The target is a bacterial PIN domain-containing protein.

Target sequence: MRLVLDANEYIFGLGFFKKQSCESLLKFLIDNFPLHSVYICRTIMEEVRANLPLKEFHSFFKFIKIIATIDEDFLIPFELGAKYEIKGLKEADALIAAYTEWVGADVLVTENRHFLNRYRGLPFKVLTAEECLKLI

Starting nanobody (VHH) sequence: EVQLVESGGGLVQAGGSLRLSCVASGIDVEDSLLAWYRQPPGNERDWVATIFDTYNNEADSVKGRFTVSRDNAKNTLYLQMNSLEPEDTATYYCWDASSKIWGQGTLVTVSS

A model of the two together, with the target as the first chain:
């Protein structure tokens, strides 16, 4: 499957205050690499950098260098970003949703409850780490 | 050029132990995602163990009996296999995630 993980999946998977489902998802992706494709953009990387201590951020960076496709210099088309802002997403979440659609991902993995239940007809599924583990 | 060379396989009686080695060149094992796989006769390759950064794990079927480790100074990946069973009979391969290169394998035969 083609996956985009929201920053909180990495923060709660690798940080001091771990969430078991997020940690299990990252371990599963390591143990089963390259069965699933992970995509990450600059917006997600910057949020992880801001919220992980230095040691955990180095582990995150090692992870994405091997496991993920990094779209650091990608510019999402304005119309695609605006589409998700019109749906009521705040600027960062709108960019992540637009990125998820642009890479043709099957799933956006997030713990954001408003995102999980508010938007229908998306070209991708929106799942928690726990739900994603059941599907993959 | 990435090269992985396995060694340490052989014939062992059930209950015995073996240590497999995988000497790497062209990569640094310290910075790599490395795995052991095994292919039982007439079957597909099965995942055995993974090591990456501070993380390591072994398949449920071998957990508690097999341990993956590495020696960064020797640029070598290890698989310590204890309490061997006939079902562990397979060709064992090491694998590097970044290069997607496999070693040529080392045969382990466990007799009852």
């Amino acid at each position: 499957m083609r996956l985009v993980l929201d920053a909180n999946e990495y923060i709660f998977g690798l940080g001091f205050f771990k969430k078991q489902s997020c940690e299990s998802l990252l371990k599963f992706l390591i143990d089963n690499f390259p069965l699933h494709s992970v995509y990450i953009c600059r917006t997600i990387m910057e949020e992880v950098r801001a919220n992980l201590p230095l040691k955990e951020f180095h582990s995150f960076f090692k992870f994405i260098k091997i496991i993920a496709t990094i779209d650091e210099d990608f510019l999402i088309p304005f119309e695609l970003g605006a589409k998700y802002e019109i749906k009521g997403l705040k600027e960062a979440d709108a960019l992540i949703a637009a990125y998820t659609e642009w890479v043709g991902a099957d799933v956006l993995v997030t713990e954001n409850r408003h995102f999980l239940n508010r938007y229908r007809g998306l070209p991708f599924k929106v799942l928690t780490a726990e739900e994603c583990l059941k599907l993959i | 050029e990435v090269q992985l060379v396995e060694s340490g396989g052989g014939l062992v009686q059930a209950g015995g132990s073996l240590r497999l080695s995988c000497v790497a060149s062209g990569i640094d094992v310290e910075d790599s995602l490395l795995a052991w796989y095994r292919q039982p006769p007439g079957n597909e390759r099965d995942w055995v163990a993974t090591i990456f950064d501070t993380y390591n794990n072994e398949a449920d079927s071998v957990k508690g009996r097999f341990t993956v480790s590495r020696d960064n100074a020797k640029n070598t990946l290890y698989l310590q296999m204890n309490s061997l069973e006939p079902e562990d009979t397979a060709t064992y391969y090491c694998w590097d995630a970044s290069s997607k290169i496999w070693g040529q394998g080392t045969l382990v035969t466990v007799s009852s």

All structures and binding outcomes here are computed predictions, and none comes from an assay.

## Variant 1: A97V

A97V enlarges the binder's CDR3 residue Ala97, which rests against target Phe33. This variant should bind far less tightly than the incumbent, here the starting design. It has no reliable binding pose, but a likely explanation is that the site lacks room for valine's branched side chain.

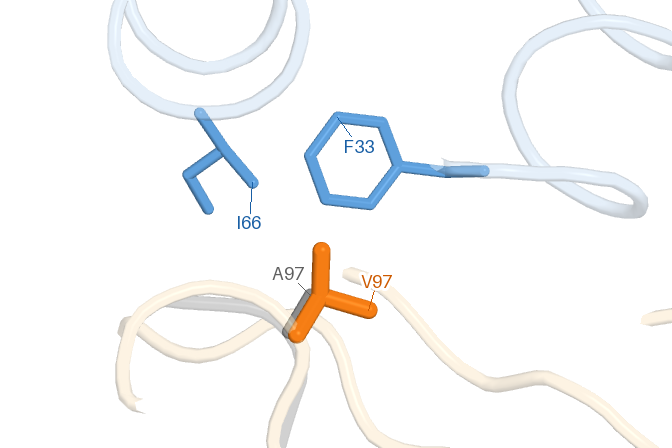
A97V overlaid on the earlier pose, with the old side chain in gray, the new one in orange, and target Phe33 and Ile66 in blue. Each close-up shows one of several predicted models, with close polar atoms joined by dashes; some don't hold up in repeat predictions, and the text doesn't count them.

## Variant 2: N57F

N57F puts an aromatic ring in place of CDR2 Asn57, which hydrogen-bonds to target Asp31. It is predicted to underperform the incumbent by a wide margin. No dependable complex emerges, perhaps because phenylalanine cannot donate that bond and is a poor neighbour for a carboxylate.

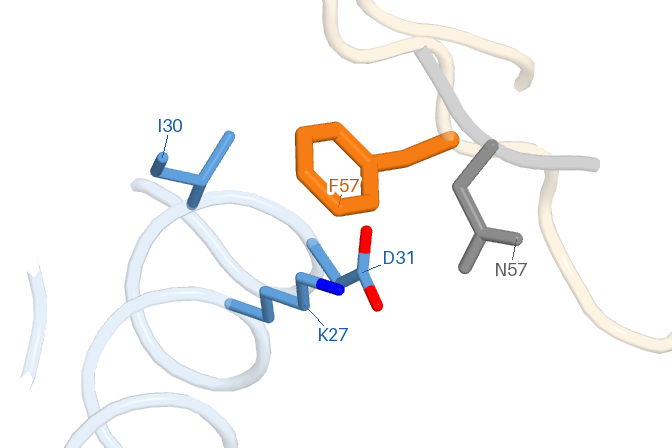
N57F with target Lys27, Ile30 and Asp31.

## Variant 3: F52T

F52T replaces CDR2 Phe52, whose ring lies against target Ile30, Lys62, Phe63 and Ile66. With this mutation, predicted binding gets much worse. The binder's placement becomes uncertain. Small, polar threonine probably cannot cover this largely hydrophobic helical patch.

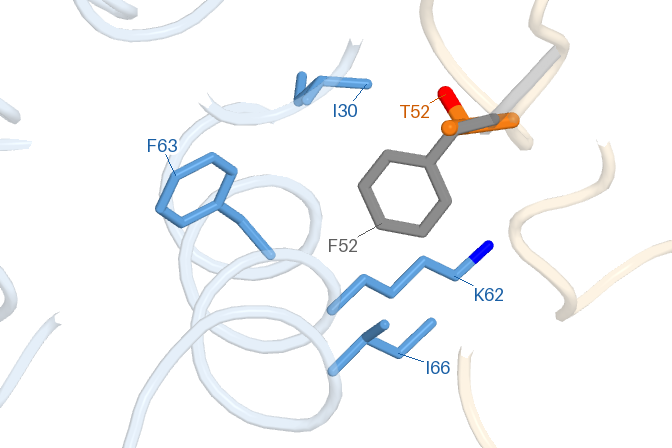
F52T overlaid on the earlier pose, with target Ile30, Lys62, Phe63 and Ile66.

## Variant 4: A97S

A97S adds a hydroxyl to CDR3 Ala97, which touches target Phe33. The model indicates severely impaired binding and offers no trustworthy pose. Since polar serine and nonpolar valine fare alike, added size is a likelier cause than polarity.

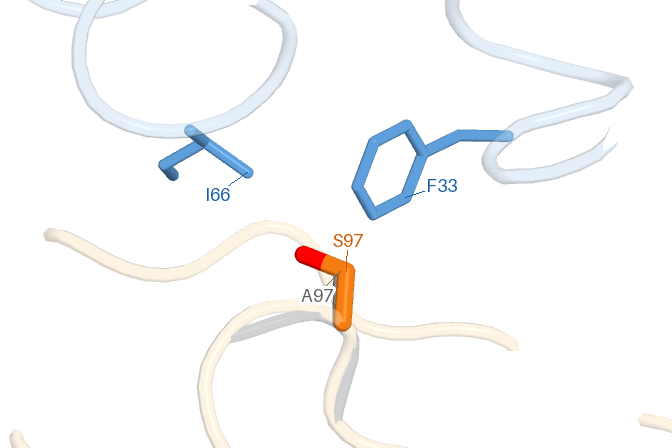
A97S overlaid on the earlier pose, with target Phe33 and Ile66.

## Variant 5: D53N

D53N neutralizes CDR2 Asp53, which forms a hydrogen bond with target Ser59 and a salt bridge with target Lys62. The change seems to hurt predicted binding badly, and the new contacts cannot be assigned. Asparagine is nearly the same shape as aspartate, which suggests that the negative charge matters.

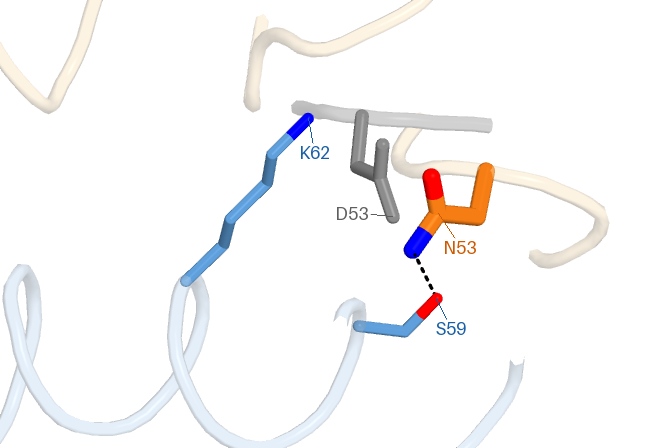
D53N with target Ser59 and Lys62.

## Variant 6: L33G

L33G removes the side chain of CDR1 Leu33, which sits against target Ile30 and Ile66. The variant should bind much more weakly than the incumbent. No convincing pose is found. Glycine probably leaves a gap beside the two isoleucines and may also loosen the loop.

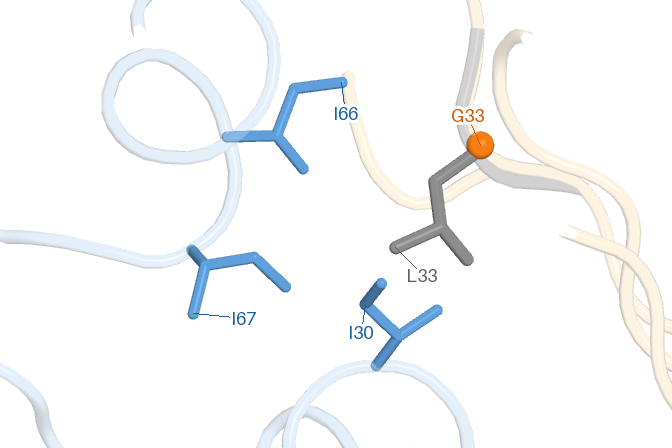
L33G overlaid on the earlier pose, with target Ile30, Ile66 and Ile67.

## Variant 7: D53W

D53W swaps CDR2 Asp53, the partner of target Ser59 and Lys62, for a bulky indole. In the prediction it falls far behind the incumbent, with no settled binding mode. Tryptophan cannot form the salt bridge, and its size may add crowding.

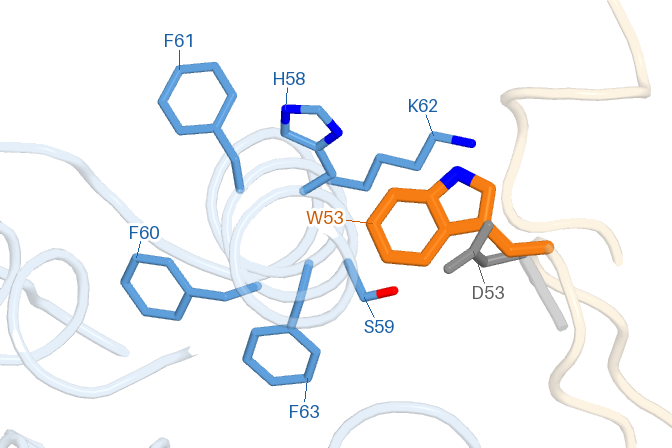
D53W overlaid on the earlier pose, with target His58 through Phe63.

## Variant 8: A97G

A97G removes the methyl group with which CDR3 Ala97 meets target Phe33. Here predicted binding gets better, and the variant becomes the incumbent.

Gly97 only grazes target Phe33 and Ile66, while binder Leu33 gains a contact with target Phe33. Losing the methyl may let that ring settle against the leucine. This fits the valine and serine results: position 97 appears to serve best by leaving space.

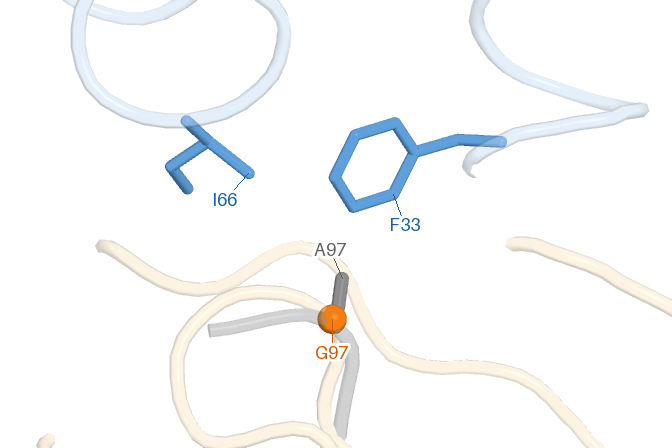
A97G with target Phe33 and Ile66.

## Variant 9: N56T

N56T, made on top of A97G, changes CDR2 Asn56, which has no consistent contact with the target. The model reports greatly impaired binding and cannot place the binder with confidence. Contacts do not explain this, though a branched threonine might distort the loop between binder Tyr55 and Asn57.

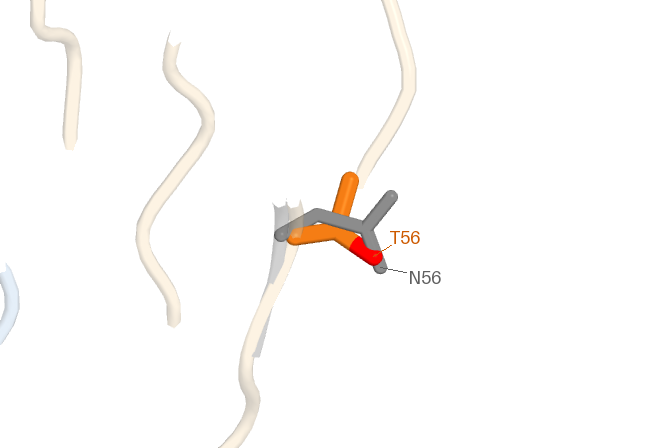
N56T overlaid on the earlier pose, with no target residue near enough to draw.

## Variant 10: N57G

N57G strips CDR2 Asn57 of the amide side chain at its hydrogen-bonding contact with target Asp31. The change appears very damaging to modelled binding, and the pose is unresolved. With both a larger and a smaller replacement disfavored, loss of the polar contact is a plausible common cause.

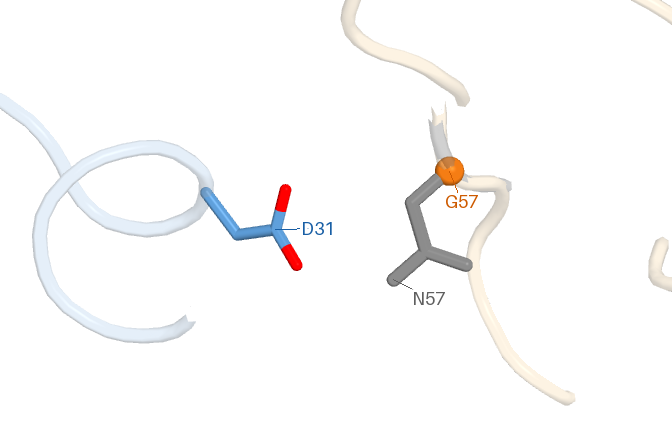
N57G overlaid on the earlier pose, with target Asp31.

## Variant 11: F52L

F52L substitutes an aliphatic side chain for CDR2 Phe52, which spans target Ile30, Lys62, Phe63 and Ile66. This variant should bind less tightly than the incumbent.

Leu52 reaches only target Ile30. The setback is milder than with threonine, suggesting that hydrophobicity helps but that covering the patch takes the breadth of a ring.

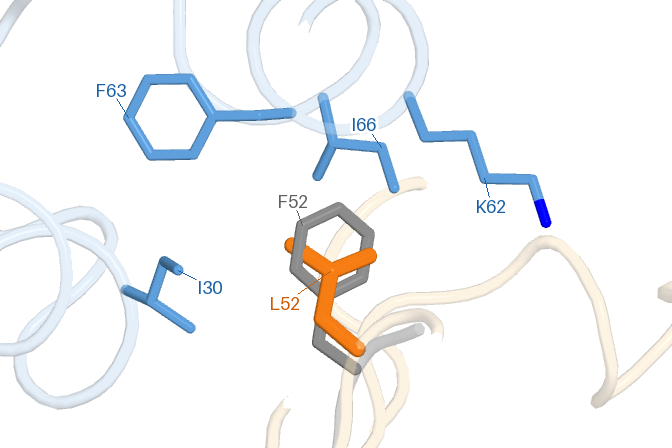
F52L with target Ile30, Lys62, Phe63 and Ile66.

## Variant 12: D53T

D53T replaces CDR2 Asp53, which in the incumbent hydrogen-bonds to target Ser59 and lies along target Lys62 while pairing with its charge. The variant is expected to underperform the incumbent heavily.

Thr53 still touches the lysine, but the salt bridge and hydrogen bond are gone. A short, neutral hydroxyl apparently cannot stand in for the carboxylate.

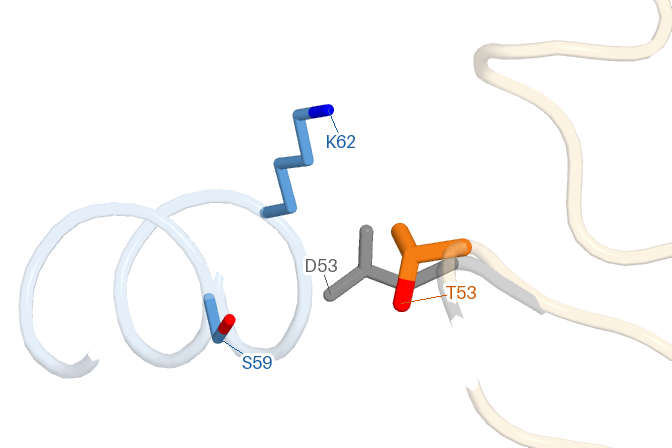
D53T with target Ser59 and Lys62.

## Variant 13: D53L

D53L puts a hydrocarbon side chain where CDR2 Asp53 engages target Ser59 and Lys62. With leucine here, computed binding gets worse.

Leu53 leans on both target residues without making either polar bond. That packing may partly offset the lost charge, since the drop is smaller than with threonine.

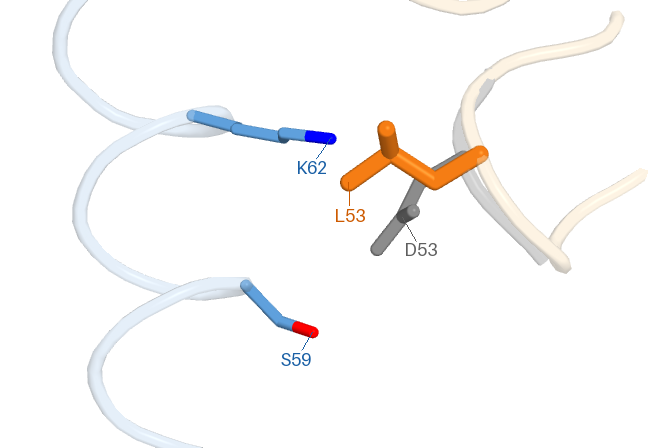
D53L with target Ser59 and Lys62.

## Variant 14: D53I

D53I brings leucine's isomer to the same CDR2 site, where Asp53 bonds with target Ser59 and Lys62. The model points to sharply impaired binding.

Ile53 touches both residues but has neither polar bond, and binder Leu33 also loses its contact with target Phe33. Branching next to the backbone, which isoleucine shares with threonine, may disturb the loop and compound the loss of charge.

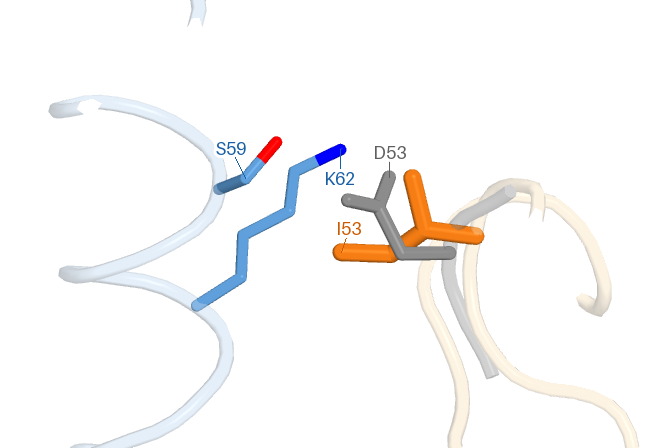
D53I with target Ser59 and Lys62.

## Variant 15: S98D

S98D introduces a negative charge at CDR3 Ser98, which just brushes target Ile66. The change seems to cost a great deal of predicted binding, and no clear pose remains. One possible reason is the penalty for stripping water from a carboxylate beside a hydrophobic side chain.

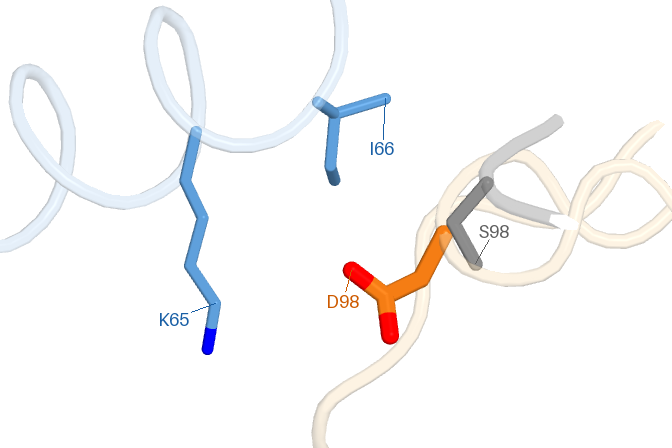
S98D with target Lys65 and Ile66.

## Variant 16: S32T

S32T adds a methyl group to CDR1 Ser32, which is in marginal contact with target Ile66. The variant should bind more tightly than the incumbent and takes its place, so A97G+S32T carries forward.

Thr32 still only skims target Ile66, and binder Asp31 loses its salt bridge to target Lys62. These contacts do not account for the gain, although threonine might steady a useful CDR1 conformation.

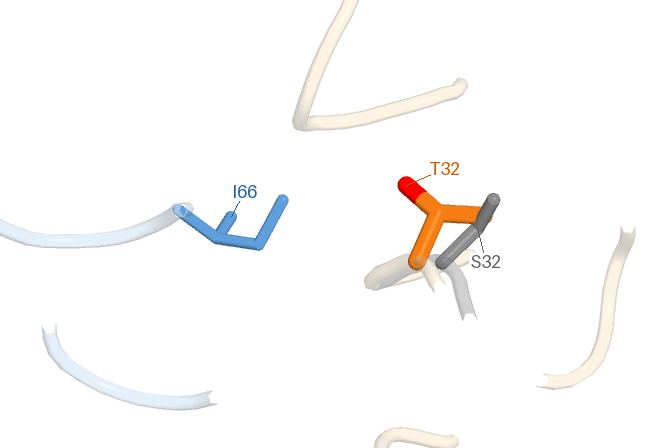
S32T with target Ile66.

## Variant 17: S98W

S98W places a large aromatic group at CDR3 Ser98, which lightly touches target Ile66. Its predicted standing is far below the incumbent's, and its contacts cannot be read reliably. Aspartate and tryptophan are both larger than serine, so limited room could explain both results.

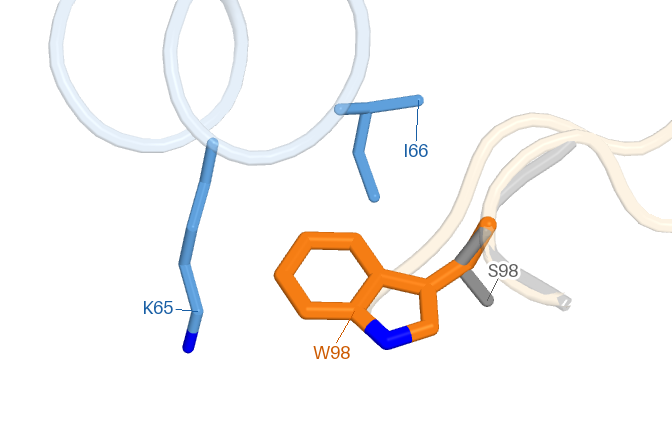
S98W overlaid on the earlier pose, with target Lys65 and Ile66.

## Variant 18: T50K

T50K puts a long, positive side chain at CDR2 Thr50, which has only faint contact with target Ile30 and Asp31. For this mutation, modelled binding gets far worse, with no credible pose. Lysine could in principle pair with target Asp31, but it may be too long to fit here.

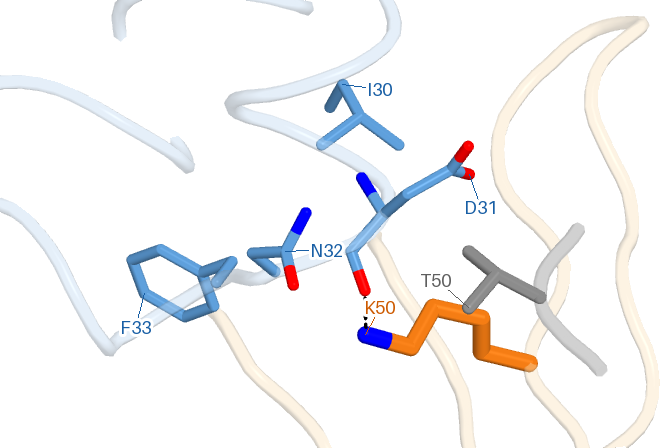
T50K with target Ile30, Asp31, Asn32 and Phe33.

## Final design

The best design overall is A97G+S32T. It is predicted to bind far better than the starting nanobody, and its interface is modelled with moderate confidence.

Final sequence: EVQLVESGGGLVQAGGSLRLSCVASGIDVEDTLLAWYRQPPGNERDWVATIFDTYNNEADSVKGRFTVSRDNAKNTLYLQMNSLEPEDTATYYCWDGSSKIWGQGTLVTVSS

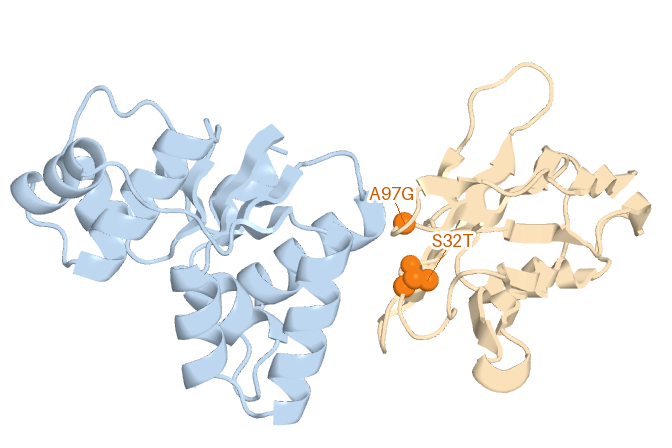
The final complex, with the target in pale blue, the binder in pale orange, and the A97G+S32T sites as orange spheres.

## What the predictions favor

CDR2 carries much of the modelled interface. The predictions favor a broad aromatic side chain at binder position 52, where phenylalanine covers target Ile30, Lys62, Phe63 and Ile66. At position 53 they favor aspartate, which bonds with target Ser59 and Lys62, over every uncharged replacement tried. At position 57 they favor asparagine as a hydrogen-bond partner for target Asp31.

Around target Phe33, the preference is for a hydrophobic leucine at binder position 33 and a glycine at 97 that seems to leave it room. Threonine is preferred to serine at binder position 32, for reasons that remain unclear, and the salt bridge from binder Asp31 appears dispensable.

Other binder residues make contacts but are not varied here, so their requirements are unknown. Tyr55 lies against target Lys27, Ile30 and Asp31 and hydrogen-bonds to the last, which framework Trp47 also touches. In CDR3, Trp95 meets target Phe33 and Pro34, and Lys100 rests on target Phe33.

The predictions argue against shrinking binder Leu33 or Phe52, neutralizing Asp53, giving up the Asn57 amide, or adding bulk at positions 97 and 98. They also disfavor lysine at 50 and threonine at 56, so a position with little or no target contact is not necessarily free to change.